# Side-chain choices in a nanobody against a NUDIX hydrolase

Target, a NUDIX hydrolase from Thermosipho: MVIGANEYSILVPIIDKNYFLFEIRSKNIIQPGEVSFPGGKIEENETPVSCVIRETCEKIGTKPRIIKKMPLVVTPFNIVLHPFIGEIENKLNINKIEVETTFTAPIEIFKNPIYKNYLEVNVTPPRNFPFKLIPNGKNYNWRNGKYKVLFFKYKKHVIWGMTALIAHEAYKILKEGYL

Starting nanobody, numbered sequentially along the chain: EVQLVESGGGVVQPGGSLRLSCAASGFTISKEITYWYRQAAGIERELIASINRKGDTFYVDSVKGRFTISRDNSENTMYLQMNSLRAEDTGLYYCAKISDGPIGLPGFSLSGSRVWGQGTLVTVSS

All structures and changes in binding described here were predicted by computation rather than observed in experiments.

## CDR3 and the flanking loops

The first mutant changed asparagine 52 to phenylalanine and phenylalanine 58 to serine in the binder's CDR2, and leucine 105 to valine in CDR3. It was predicted to bind far worse than the start, which remained the current lead. Originally, Asn52 hydrogen-bonded to target Asn28, Phe58 covered target Asn93, Ile94, Asn95 and Ile97, and Leu105 rested on target Phe77 and Ile79. The mutant could not be placed reliably, so the cause stayed unclear.

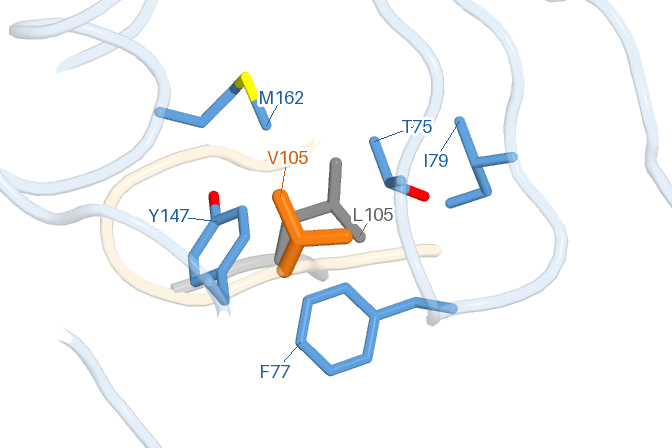
Leucine 105 (gray) to valine (orange), with target Phe77, Ile79 and Met162 in blue. Dashes in these pictures mark polar contacts in a single prediction; only those that persist from model to model count as bonds in the text.

Changing CDR3 phenylalanine 108 to leucine improved predicted binding, and this mutant became the current lead. Leucine kept the packing against target Ile10, Ser36 and Met162 and the backbone hydrogen bond to Glu34, while giving up Phe37 and Thr163. A smaller, flexible hydrophobic side chain may have fitted this pocket more comfortably.

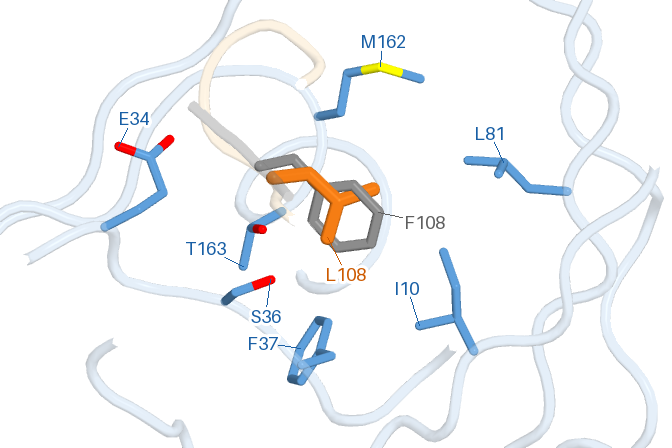
Phenylalanine 108 to leucine, among target Ile10, Ser36, Phe37 and Met162.

Binder edits of asparagine 52 to tyrosine and isoleucine 103 to methionine left predicted binding about the same and were not kept. Tyr52 added packing against target Asn28, whereas Met103 left target Tyr8 and Ile79 and only grazed Gln31. The gain and loss may have offset each other.

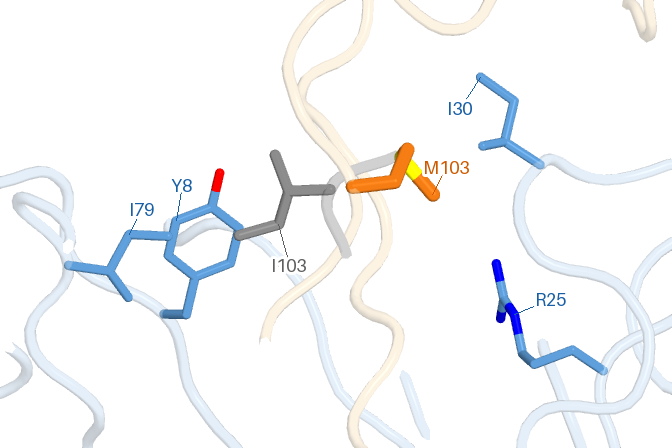
Isoleucine 103 to methionine, near target Tyr8 and Ile79.

With proline 102 to aspartate and glycine 104 to threonine in CDR3, the nanobody was predicted to bind better, and both edits entered the current lead. Asp102 exchanged proline's contact with target Ile30 for a salt bridge to the positively charged Arg25. Thr104 lay against target Ile30 and Gln31, where glycine had offered a backbone hydrogen bond to Gln31. Either charge pairing or added packing could explain the gain.

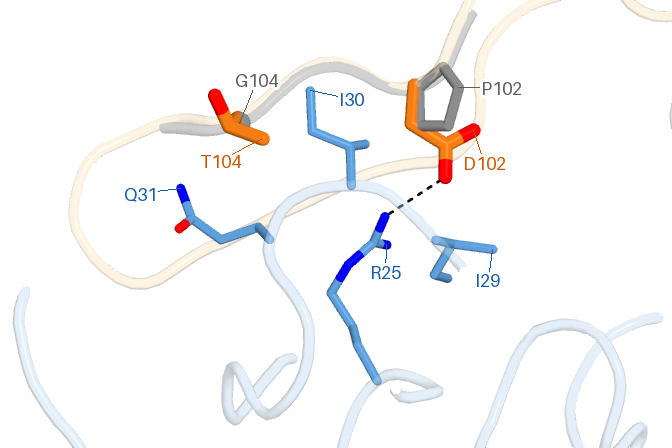
Proline 102 to aspartate and glycine 104 to threonine, beside target Arg25, Ile30 and Gln31.

Next came isoleucine 33 to tryptophan in CDR1 and threonine 104 to phenylalanine in CDR3. Predicted binding was far worse, and both were dropped. Each ring touched more of the target, Trp33 adding target Ile29 and Glu98 and Phe104 adding target Arg25. However, binder Asp100 lost its salt bridge to target Lys41, and binder Leu108 its backbone bond to target Glu34. The extra bulk may have displaced CDR3.

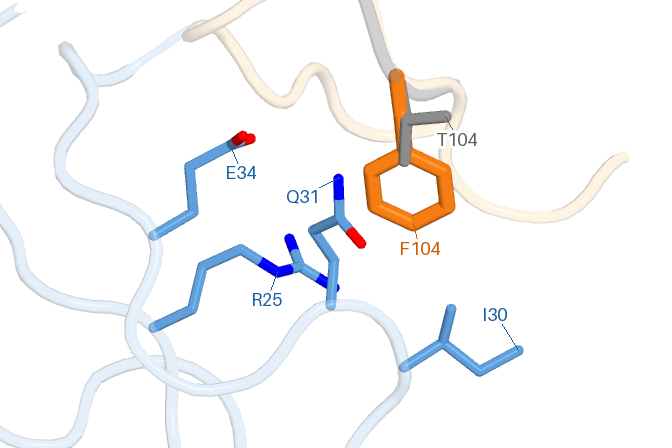
Threonine 104 to phenylalanine, with target Arg25, Ile30, Gln31 and Glu34.

A mutant carrying glycine 107 to histidine and leucine 108 to histidine in CDR3 was predicted to bind much worse than the current lead. His107 pressed against target Trp160, and His108 hydrogen-bonded to the backbone of target Phe37. Despite these additions, crowding where glycine had no side chain, or burying a polar ring in a largely hydrophobic pocket, could have been costly.

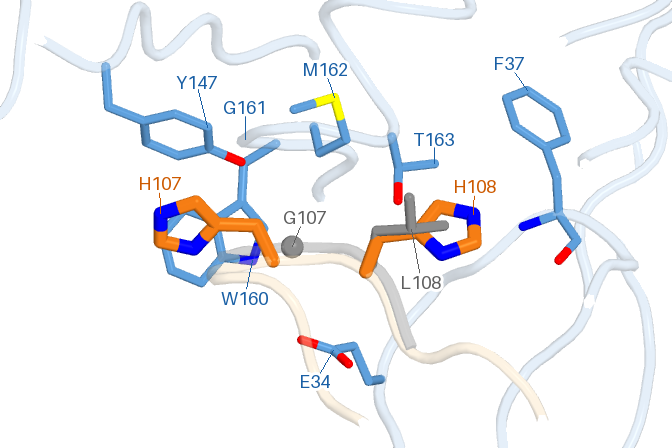
Glycine 107 to histidine and leucine 108 to histidine, near target Phe37, Trp160 and Met162.

## The CDR2 patch and the middle of CDR3

Three binder edits, phenylalanine 58 to tyrosine, isoleucine 103 to valine and serine 109 to threonine, made little difference to predicted binding, so the current lead stood. Tyr58 covered the same patch and added a hydrogen bond to the backbone of target Asn93. Val103 still met target Tyr8 and Ile79, and Thr109 preserved the bonds to target Glu34 and Ser36. Each replacement retained its predecessor's main chemistry.

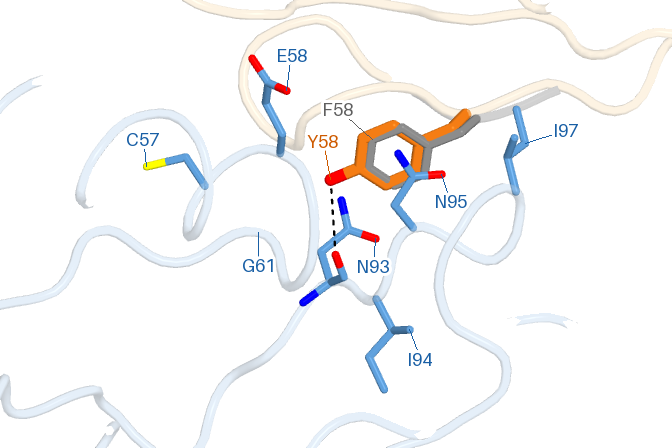
Phenylalanine 58 to tyrosine, beside target Asn93, Ile94, Asn95 and Ile97.

On its own, phenylalanine 58 to leucine in CDR2 made predicted binding far worse and was rejected. Where the ring had spanned target Asn93, Ile94, Asn95 and Ile97, leucine reached only Asn95, and binder Asp61 lost its hydrogen bond to target Asn93. This patch appeared to need a broad aromatic face beyond simple hydrophobicity.

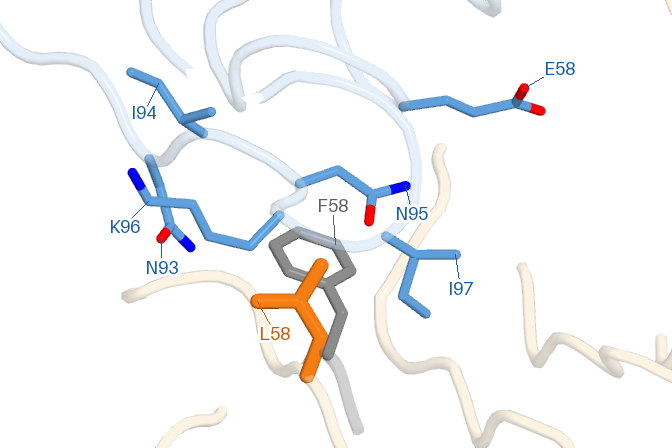
Phenylalanine 58 to leucine, with target Asn93, Asn95 and Ile97.

The edit of CDR3 proline 106 to phenylalanine left predicted binding essentially unchanged and was not carried forward. The ring retained proline's contacts with target Phe77, Leu119 and Trp160 and added packing against Pro76, Tyr147 and Met162. The backbone bond to Met162 also survived. There seemed to be room here, but no reward for filling it.

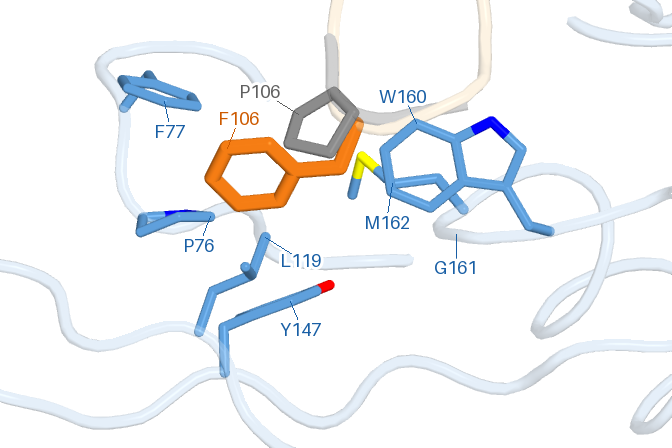
Proline 106 to phenylalanine, among target Phe77, Leu119, Tyr147 and Trp160.

Combining isoleucine 103 to glycine with serine 113 to proline in CDR3 gave a mutant predicted to bind worse than the current lead. Gly103 scarcely reached target Tyr8 and Ile79, while Pro113 settled against target Lys41, which lost its salt bridge to binder Asp100. The Met103 mutant had tolerated similar losses, so altered backbone flexibility from glycine or proline may have mattered more.

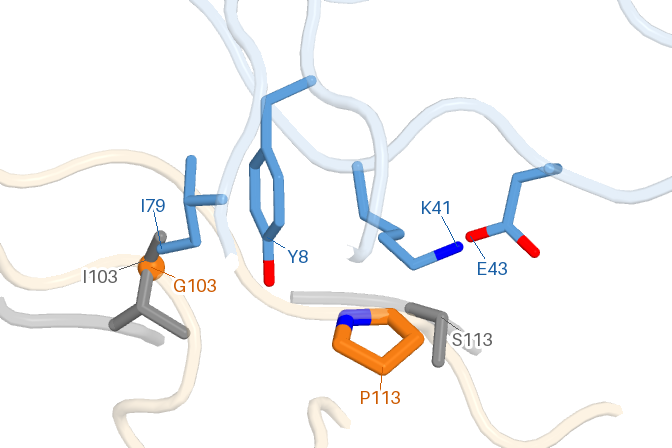
Isoleucine 103 to glycine and serine 113 to proline, with target Tyr8, Ile79 and Lys41.

Predicted binding became far worse with isoleucine 51 to tyrosine in CDR2 and glycine 107 to histidine in CDR3, and neither was kept. Binder residue 51 only brushed target Ile97 before and after. His107 made new hydrogen bonds to target Val35 and Trp160, but binder Thr104 and Leu105 lost contact with target Ile30 and Met162, respectively. Histidine may have distorted the loop, although an effect of Tyr51 could not be excluded.

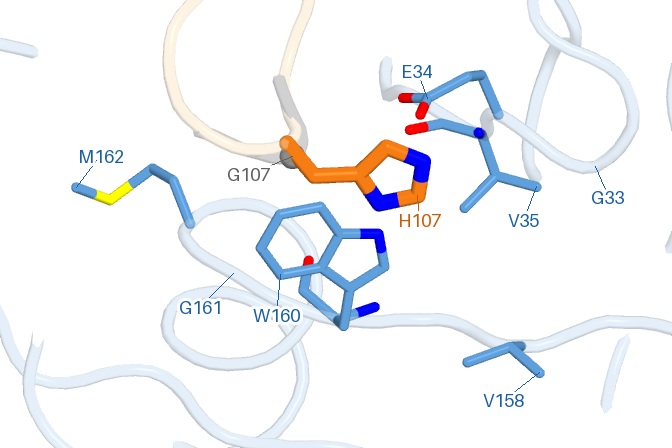
Glycine 107 to histidine, near target Glu34, Val35 and Trp160.

## Contacts across CDR1, CDR2 and CDR3

The next mutant changed isoleucine 29 to phenylalanine, asparagine 52 to serine and isoleucine 103 to proline, one in each binder loop. It was predicted to bind better and became the current lead. The edited sites did not explain why: residue 29 still made no lasting target contact, Ser52 still met target Ile97, and Pro103 still met target Tyr8 and Ile79. Elsewhere, binder Tyr35 and Arg53 gained hydrogen bonds to target Glu98 and Asn28, respectively, although salt bridges to target Lys41 and Glu58 disappeared. The loops may have settled differently, perhaps with proline stiffening CDR3.

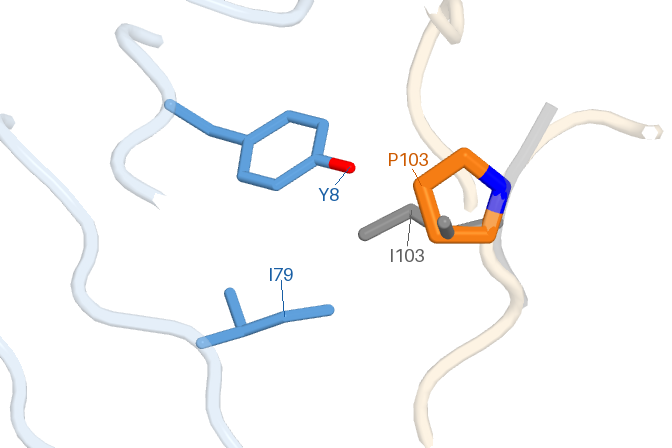
Isoleucine 103 to proline, beside target Tyr8 and Ile79.

Phenylalanine 58 to asparagine in CDR2, paired with serine 111 to asparagine in CDR3, worsened predicted binding, leaving the current lead in place. Asn111 preserved serine's hydrogen bonds to target Gly39, Lys41, Glu55 and Lys59. Asn58 bonded to target Asn95 and the Lys96 backbone but no longer covered Asn93 and Ile94. New polar contacts apparently failed to make up for the missing ring.

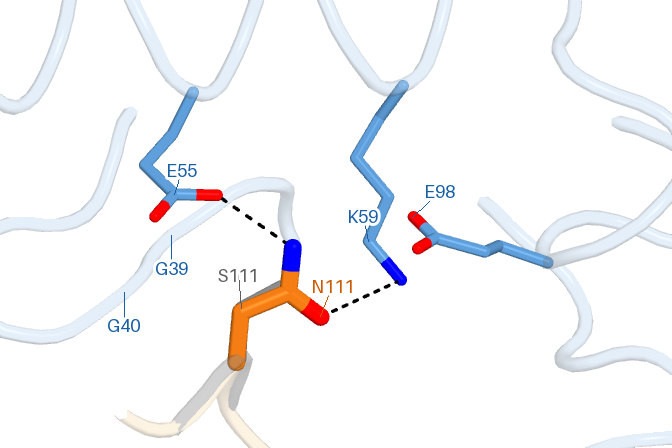
Serine 111 to asparagine, with target Gly39, Glu55 and Lys59.

With tyrosine 35 to proline in CDR1 and glycine 107 to alanine in CDR3, the nanobody was predicted to bind far worse, and the edits were discarded. Pro35 lost tyrosine's hydrogen bond to target Glu98. Ala107 touched target Trp160, while binder Asp102 lost its salt bridge to target Arg25. Even a methyl group may have shifted CDR3, though proline could also have disturbed the nanobody's fold.

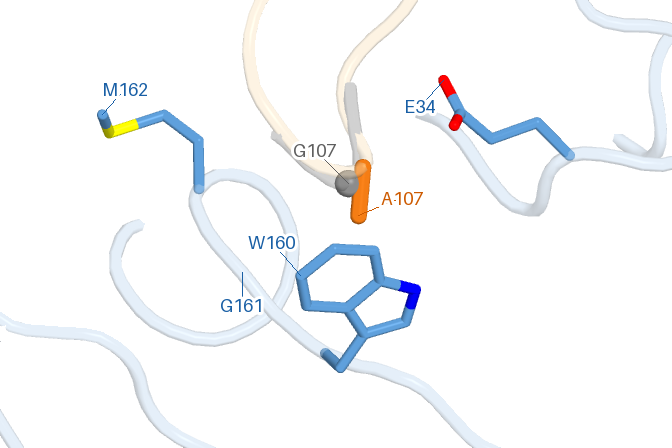
Glycine 107 to alanine, near target Glu34, Trp160 and Met162.

Binder edits of tyrosine 59 to glutamine, glycine 107 to asparagine and leucine 108 to histidine produced a mutant predicted to bind much worse than the current lead. Gln59 lost the backbone bond to target Asn93. Asn107 and His108 formed hydrogen bonds to target Trp160 and Phe37, respectively, but neighboring binder Ser109 lost its bonds to target Glu34 and Ser36. Accommodating the polar side chains may have disrupted the existing network.

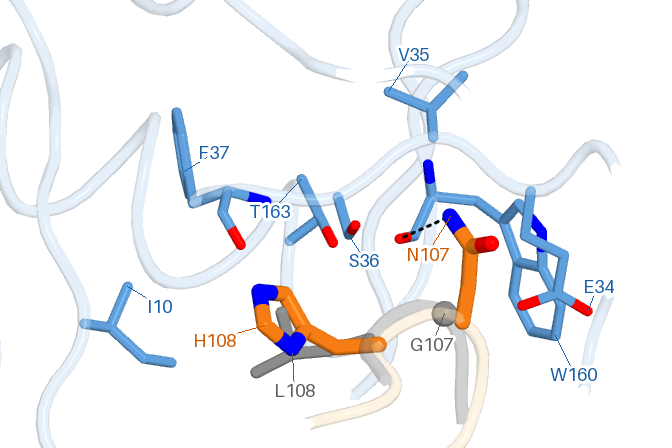
Glycine 107 to asparagine and leucine 108 to histidine, among target Glu34, Ser36, Phe37 and Trp160.

## The whole interface

The best design overall carried Phe29, Ser52, Asp102, Pro103, Thr104 and Leu108. It was predicted to bind far better than the start, with a confidently modelled interface.

Its sequence: EVQLVESGGGVVQPGGSLRLSCAASGFTFSKEITYWYRQAAGIERELIASISRKGDTFYVDSVKGRFTISRDNSENTMYLQMNSLRAEDTGLYYCAKISDGDPTLPGLSLSGSRVWGQGTLVTVSS

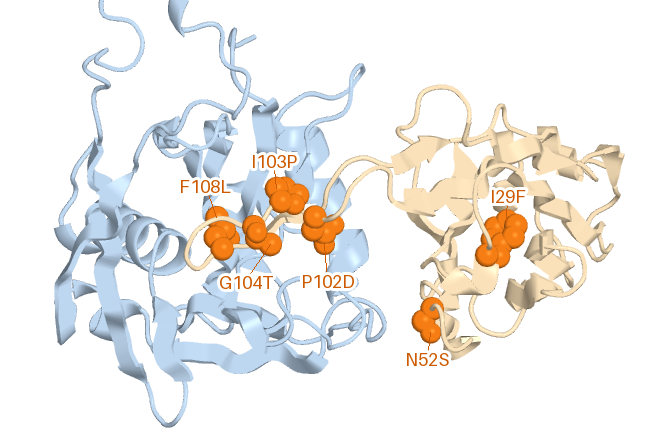
The final complex, with the target pale blue, the binder pale orange and side chains differing from the start as orange spheres.

The predictions favored a CDR3 held by hydrophobic packing and backbone hydrogen bonds. Binder Pro103, Leu105 and Pro106 covered the target surface formed by Tyr8, Phe77, Ile79 and Trp160, while the backbone of binder residues 107 to 111 bonded to target Thr163, Glu34, Ser36, Gly39 and Lys41. Leucine was preferred to phenylalanine at binder position 108. Aspartate at 102 and threonine at 104 were favored as a pair, facing target Arg25, Ile30 and Gln31. Outside CDR3, the models favored phenylalanine or tyrosine at binder position 58, and the best design used Tyr35 and Tyr37 to hydrogen-bond to target Glu98 and Glu58.

The predictions argued against removing the ring at binder position 58 and, with less certainty because other edits came along, against replacing Gly107, placing histidine at 108 or proline at 35, or putting large rings at both 33 and 104. Added contacts often came with worse predicted binding when established ones nearby were lost.